# Mutating a nanobody against a bacterial pathogenicity locus protein

The target is a small bacterial protein, possibly one domain of a larger one, annotated as a pathogenicity locus. The site spans short helices and their connecting loops, mixing charged side chains, hydrophobic patches and exposed backbone.

Target sequence: MTTESRSADRALRSLQSLPGIGPSLAADLARLGFREPEDLAGQDGLTLFRMLEAHTGLRQDPLVLDAFRCACHSASSLEHDKELIKPWVWARTRPSRMELALM

Starting nanobody (VHH): QVQLQESGGGLVQAGGSLRLSCKASGITVSNYLMTWYRQAPGKERELVALILTRGRANTVDSVKGRFTISRDNVQNTVYLEMNNLKPEDTAVYYCNANNGELNEDYWGQGTQVTVSS

Numbering runs sequentially along each chain, with no antibody scheme. Every structure and binding effect here is computed, and none is measured. Each mutant is built on and compared with the best design so far, called the working design.

## L33Q

The binder's L33, in CDR1, rests against target Q43 and M51. Can polar glutamine do the same job?

Prediction: L33Q is severely damaging, and no reliable binding mode emerges. An amide is probably a poor partner for the greasy methionine.

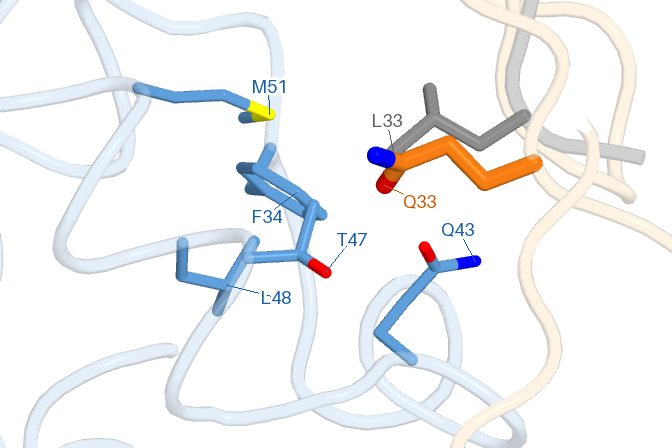
L33Q near target F34, Q43, T47, L48 and M51, with the old side chain gray, the new one orange and target residues blue. Only one of the repeated predictions is pictured each time, with dashes for its possible hydrogen bonds; the description keeps to bonds found in a majority of the models.

## S30R

The binder's S30, also in CDR1, makes no lasting contact with the target. Does arginine here matter?

Prediction: The mutant outperforms in silico and becomes the working design. The arginine finds no steady partner either, so contacts do not explain the gain.

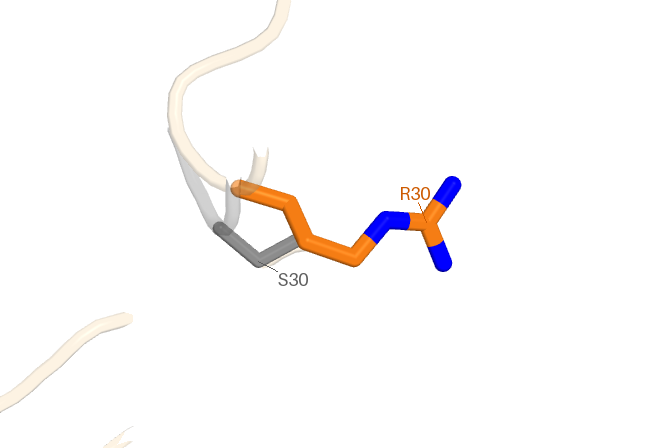
S30R, with no target residue near enough to draw.

## N31K

Next door, the binder's N31 also lacks a stable target contact. What does lysine do here?

Prediction: N31K is tolerated, with essentially no change, and is not kept. The lysine stays unpaired, and a new salt bridge between binder D61 and target R31 brings no net benefit.

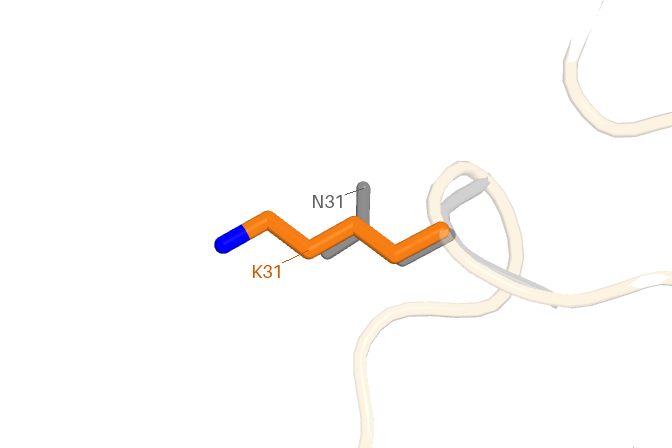
N31K, with no target residue within drawing range.

## N98V

In CDR3, the binder's N98 lies against target T47 and hydrogen-bonds to it. How does valine fare?

Prediction: It underperforms badly in silico, leaving the complex uncertain. Valine's side chain cannot hydrogen-bond, which likely costs it the hold on the threonine.

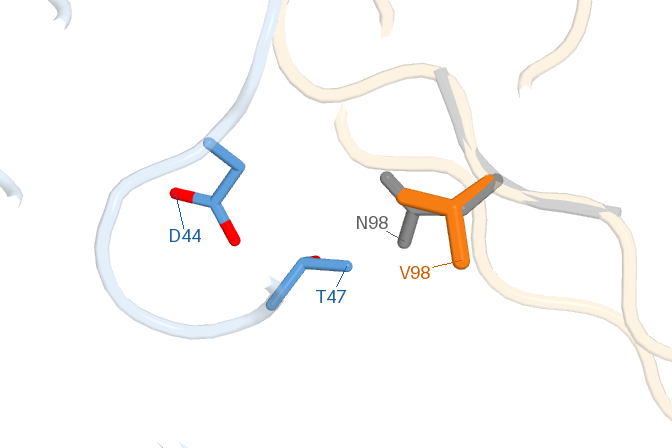
N98V laid onto the earlier design's pose, beside target D44 and T47.

## G100S

The binder's G100, in CDR3, forms a backbone-to-backbone hydrogen bond with target G42. What follows from adding a small serine side chain?

Prediction: The mutation is highly damaging. Serine touches target Q43 and D44 and bonds to the D44 backbone, but its link to G42 goes. Binder N98 also loses target T47, and binder L33 loses target Q43, suggesting that the side chain shifts the loop.

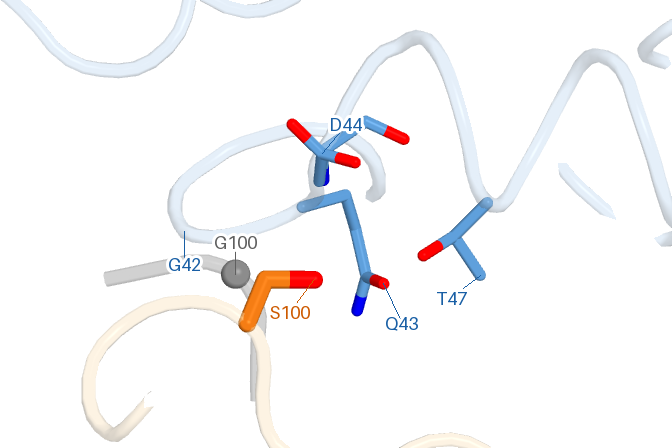
G100S with target G42, Q43, D44 and T47.

## L33I

The binder's L33 contacts target Q43 and M51. Can its isomer, isoleucine, stand in?

Prediction: L33I falls far short in silico, with no dependable placement on the target. Isoleucine branches closer to the backbone, so shape appears to matter as well as hydrophobicity.

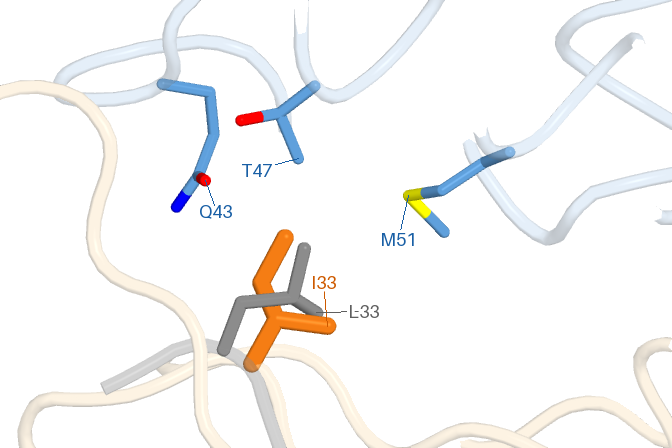
L33I facing target Q43, T47 and M51.

## N98Y

The binder's N98 hydrogen-bonds to target T47. What about tyrosine, which offers a hydroxyl on an aromatic ring?

Prediction: Tyrosine is very damaging, and the model cannot settle on a complex. The ring is probably too bulky and carries its hydroxyl past the threonine.

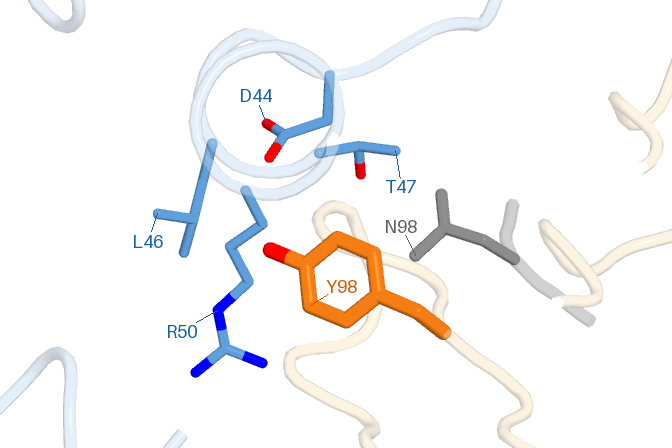
N98Y among target D44, L46, T47 and R50.

## L33F

Would phenylalanine, a larger hydrophobe, suit the place that binder L33 fills against target Q43 and M51?

Prediction: This mutant underperforms by a wide margin in silico and has no convincing bound arrangement. A rigid ring may not fit where leucine does.

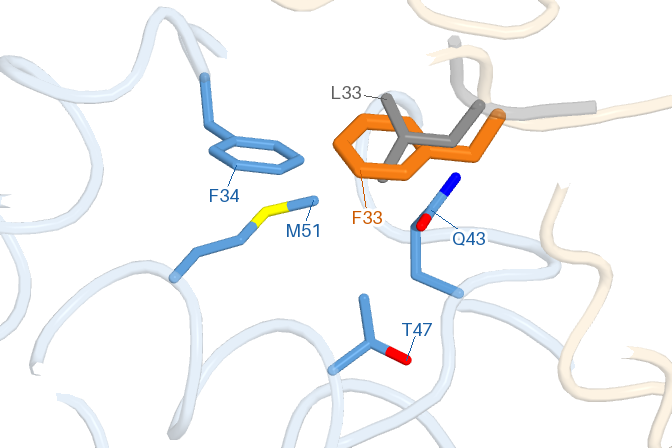
L33F with target F34, Q43, T47 and M51.

## R54N

The binder's R54, in CDR2, forms salt bridges with target E36 and D39 and leans on E38. How does asparagine compare?

Prediction: R54N does heavy damage, and the docking becomes unreliable. Short and neutral, asparagine presumably lacks both the reach and the charge for this acidic cluster.

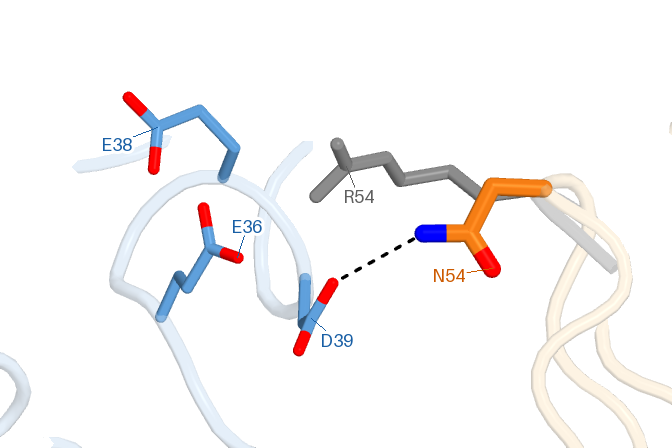
R54N opposite target E36, E38 and D39.

## E101D

In the working design, binder E101 in CDR3 sits against target G42. What if aspartate keeps the charge on a shorter side chain?

Prediction: E101D underperforms in silico and is set aside. Aspartate still touches target G42 and makes a backbone hydrogen bond to it, so the contacts offer no explanation for the decline.

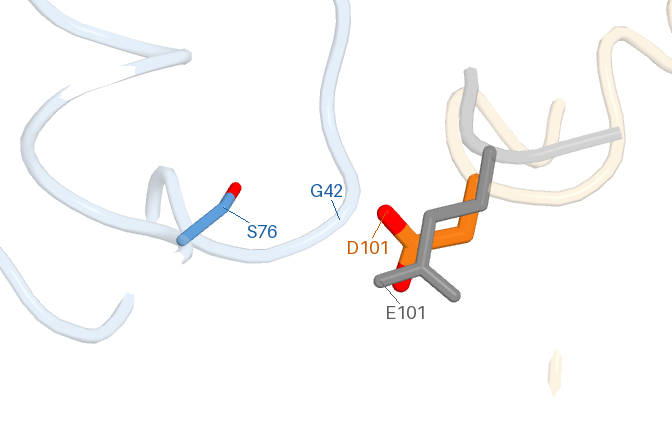
E101D near target G42 and S76.

## R54L

The binder's R54 pairs with target E36 and D39. Could leucine serve there through nonpolar contact?

Prediction: Leucine is deeply damaging and yields no trustworthy complex. Like asparagine, it cannot form salt bridges, which points to positive charge as the need here.

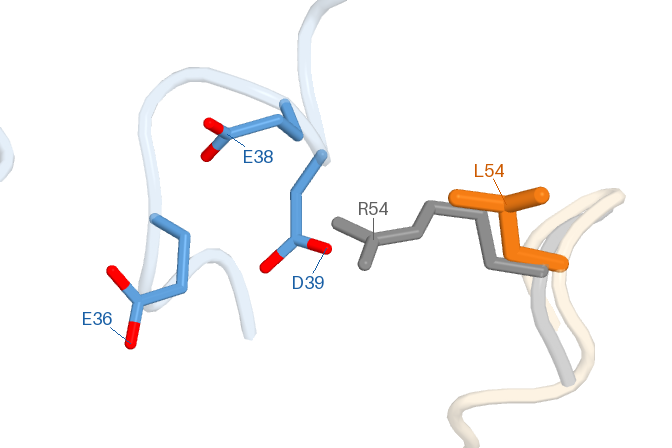
R54L beside target E36, E38 and D39.

## L33K

Lysine has a flexible hydrocarbon stem and a charged tip. How does it do in place of binder L33, against target Q43 and M51?

Prediction: It performs far worse in silico, with its position on the target unresolved. Burying a charge beside methionine is likely costly.

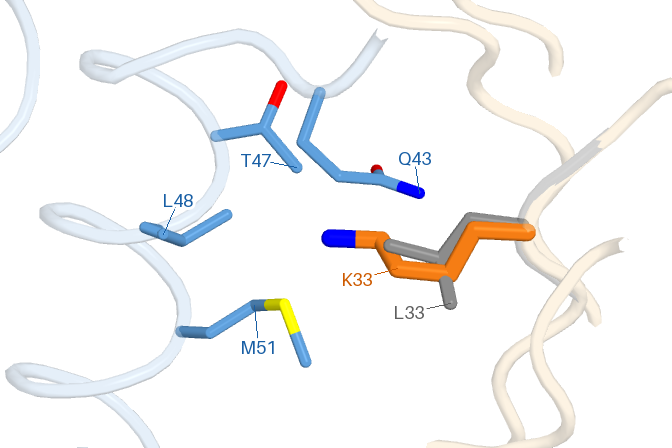
L33K laid onto the earlier design's pose, near target Q43, T47, L48 and M51.

## N58D

The binder's N58, in CDR2, hydrogen-bonds to the backbone of target R31 and L32 and touches L32 and G33. Does similarly shaped aspartate behave the same way?

Prediction: N58D is severely damaging, and no credible binding mode remains. Asparagine can donate hydrogen bonds to backbone carbonyls, whereas aspartate cannot and would probably be repelled by them.

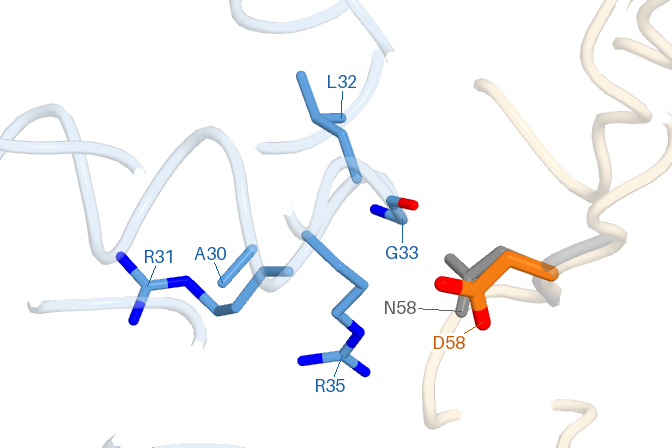
N58D laid onto the earlier design's pose, alongside target A30, R31, L32, G33 and R35.

## L50W

The binder's L50, in CDR2, touches only target M51. What happens with the much larger tryptophan?

Prediction: L50W is advantageous and joins S30R in the working design. Tryptophan contacts target L32, M51 and H55 and hydrogen-bonds to the L32 backbone. Its broad ring and NH donor likely account for the gain.

Binder R56 also gains a bond to the target's G33 backbone, though it comes near the like-charged target R35. In exchange, binder L33 loses target Q43, while binder Y37 loses its contact with target A54 and binder L47 its backbone bond to that residue.

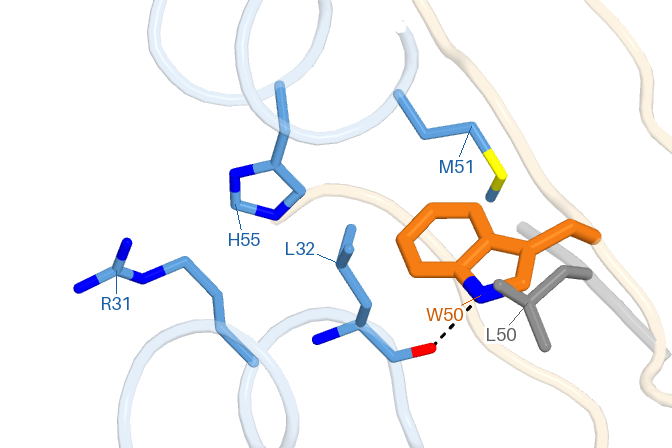
L50W with target R31, L32, M51 and H55.

## G100P

Binder G100 meets target G42 backbone to backbone. What does rigid proline do to this part of CDR3?

Prediction: The mutant drops steeply in silico and cannot be placed with confidence. Proline has no backbone NH and restricts the loop's shape, and either could spoil the pairing.

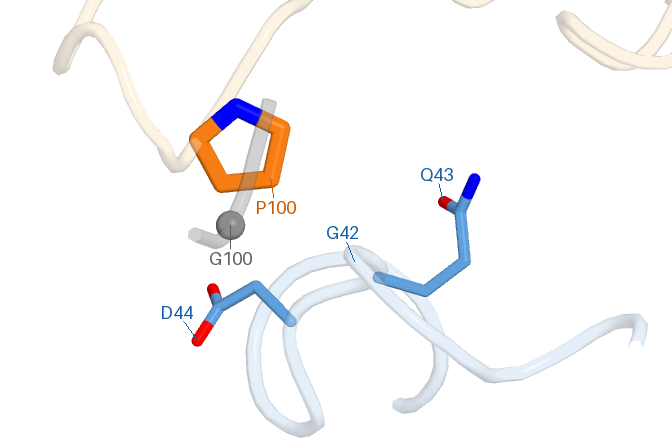
G100P near target G42, Q43 and D44.

## G100R

Target D44 lies near the bond between binder G100 and target G42. How does a positively charged arginine fare in place of the binder's glycine?

Prediction: Arginine is very damaging, giving no well-defined complex. Its bulk seems to outweigh any attraction to the aspartate.

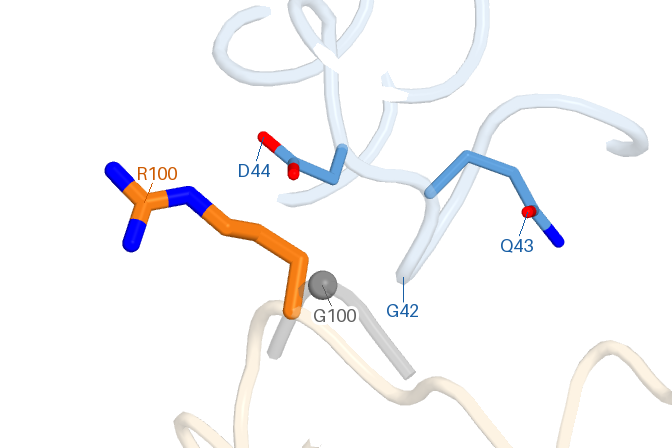
G100R beside target G42, Q43 and D44.

## G100T

Can threonine, compact and polar, replace binder G100 in its pairing with target G42?

Prediction: G100T greatly underperforms in silico, and its docking is doubtful. Together with serine, proline and arginine, it suggests that this close approach needs glycine's small size or backbone freedom.

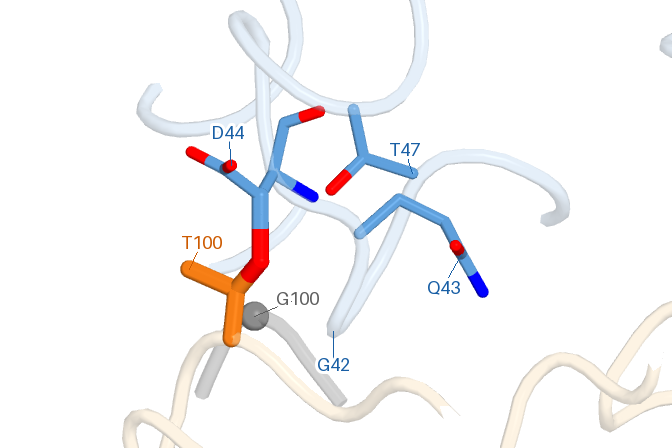
G100T with target G42, Q43, D44 and T47.

## N98S

Binder N98 touches and hydrogen-bonds to target T47. What comes of shortening it to serine?

Prediction: N98S is advantageous and enters the working design. Serine keeps both interactions with the threonine. Binder L33 regains target Q43, and binder Y37 recovers target A54 and bonds to target R50, although binder W50 loses target H55. A smaller polar group may let the surfaces settle together, offering the hydrogen bond valine lacks without tyrosine's bulk.

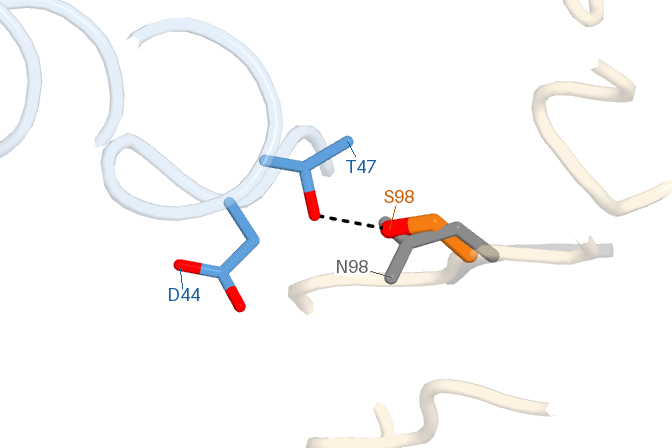
N98S next to target D44 and T47.

## The final design

The best design carries S30R, L50W and N98S. It far outperforms the starting nanobody in silico, with a confidently modelled interface.

Final sequence: QVQLQESGGGLVQAGGSLRLSCKASGITVRNYLMTWYRQAPGKERELVAWILTRGRANTVDSVKGRFTISRDNVQNTVYLEMNNLKPEDTAVYYCNASNGELNEDYWGQGTQVTVSS

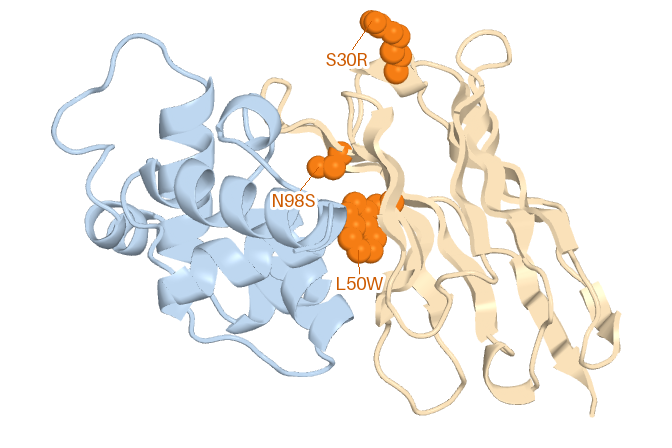
The final complex, with the target pale blue, the binder pale orange and the mutated side chains as orange spheres.

## What this target wants

Around target M51, the predictions favor hydrophobic side chains of the right shape: leucine at binder position 33, and tryptophan at 50, which also bonds to the target's L32 backbone. At 33, polar, charged, β-branched and aromatic replacements all score far worse.

Target E36 and D39 call for a positive partner, supplied by arginine at binder position 54 and supported by binder R56. Binder position 58 favors asparagine's neutral amide over an acid.

In CDR3, the predictions favor a small hydrogen-bonding residue at 98 against target T47, ideally serine, and disfavor valine or tyrosine. Glycine is preferred at 100 for the backbone pairing with target G42, and glutamate over aspartate at 101. Arginine at binder position 30 is favored without an evident contact.

Binder Y37, N96, D105 and W107 gather around target R50, while binder L47 and L52 add hydrophobic contacts. These positions were never mutated, so their preferences remain open.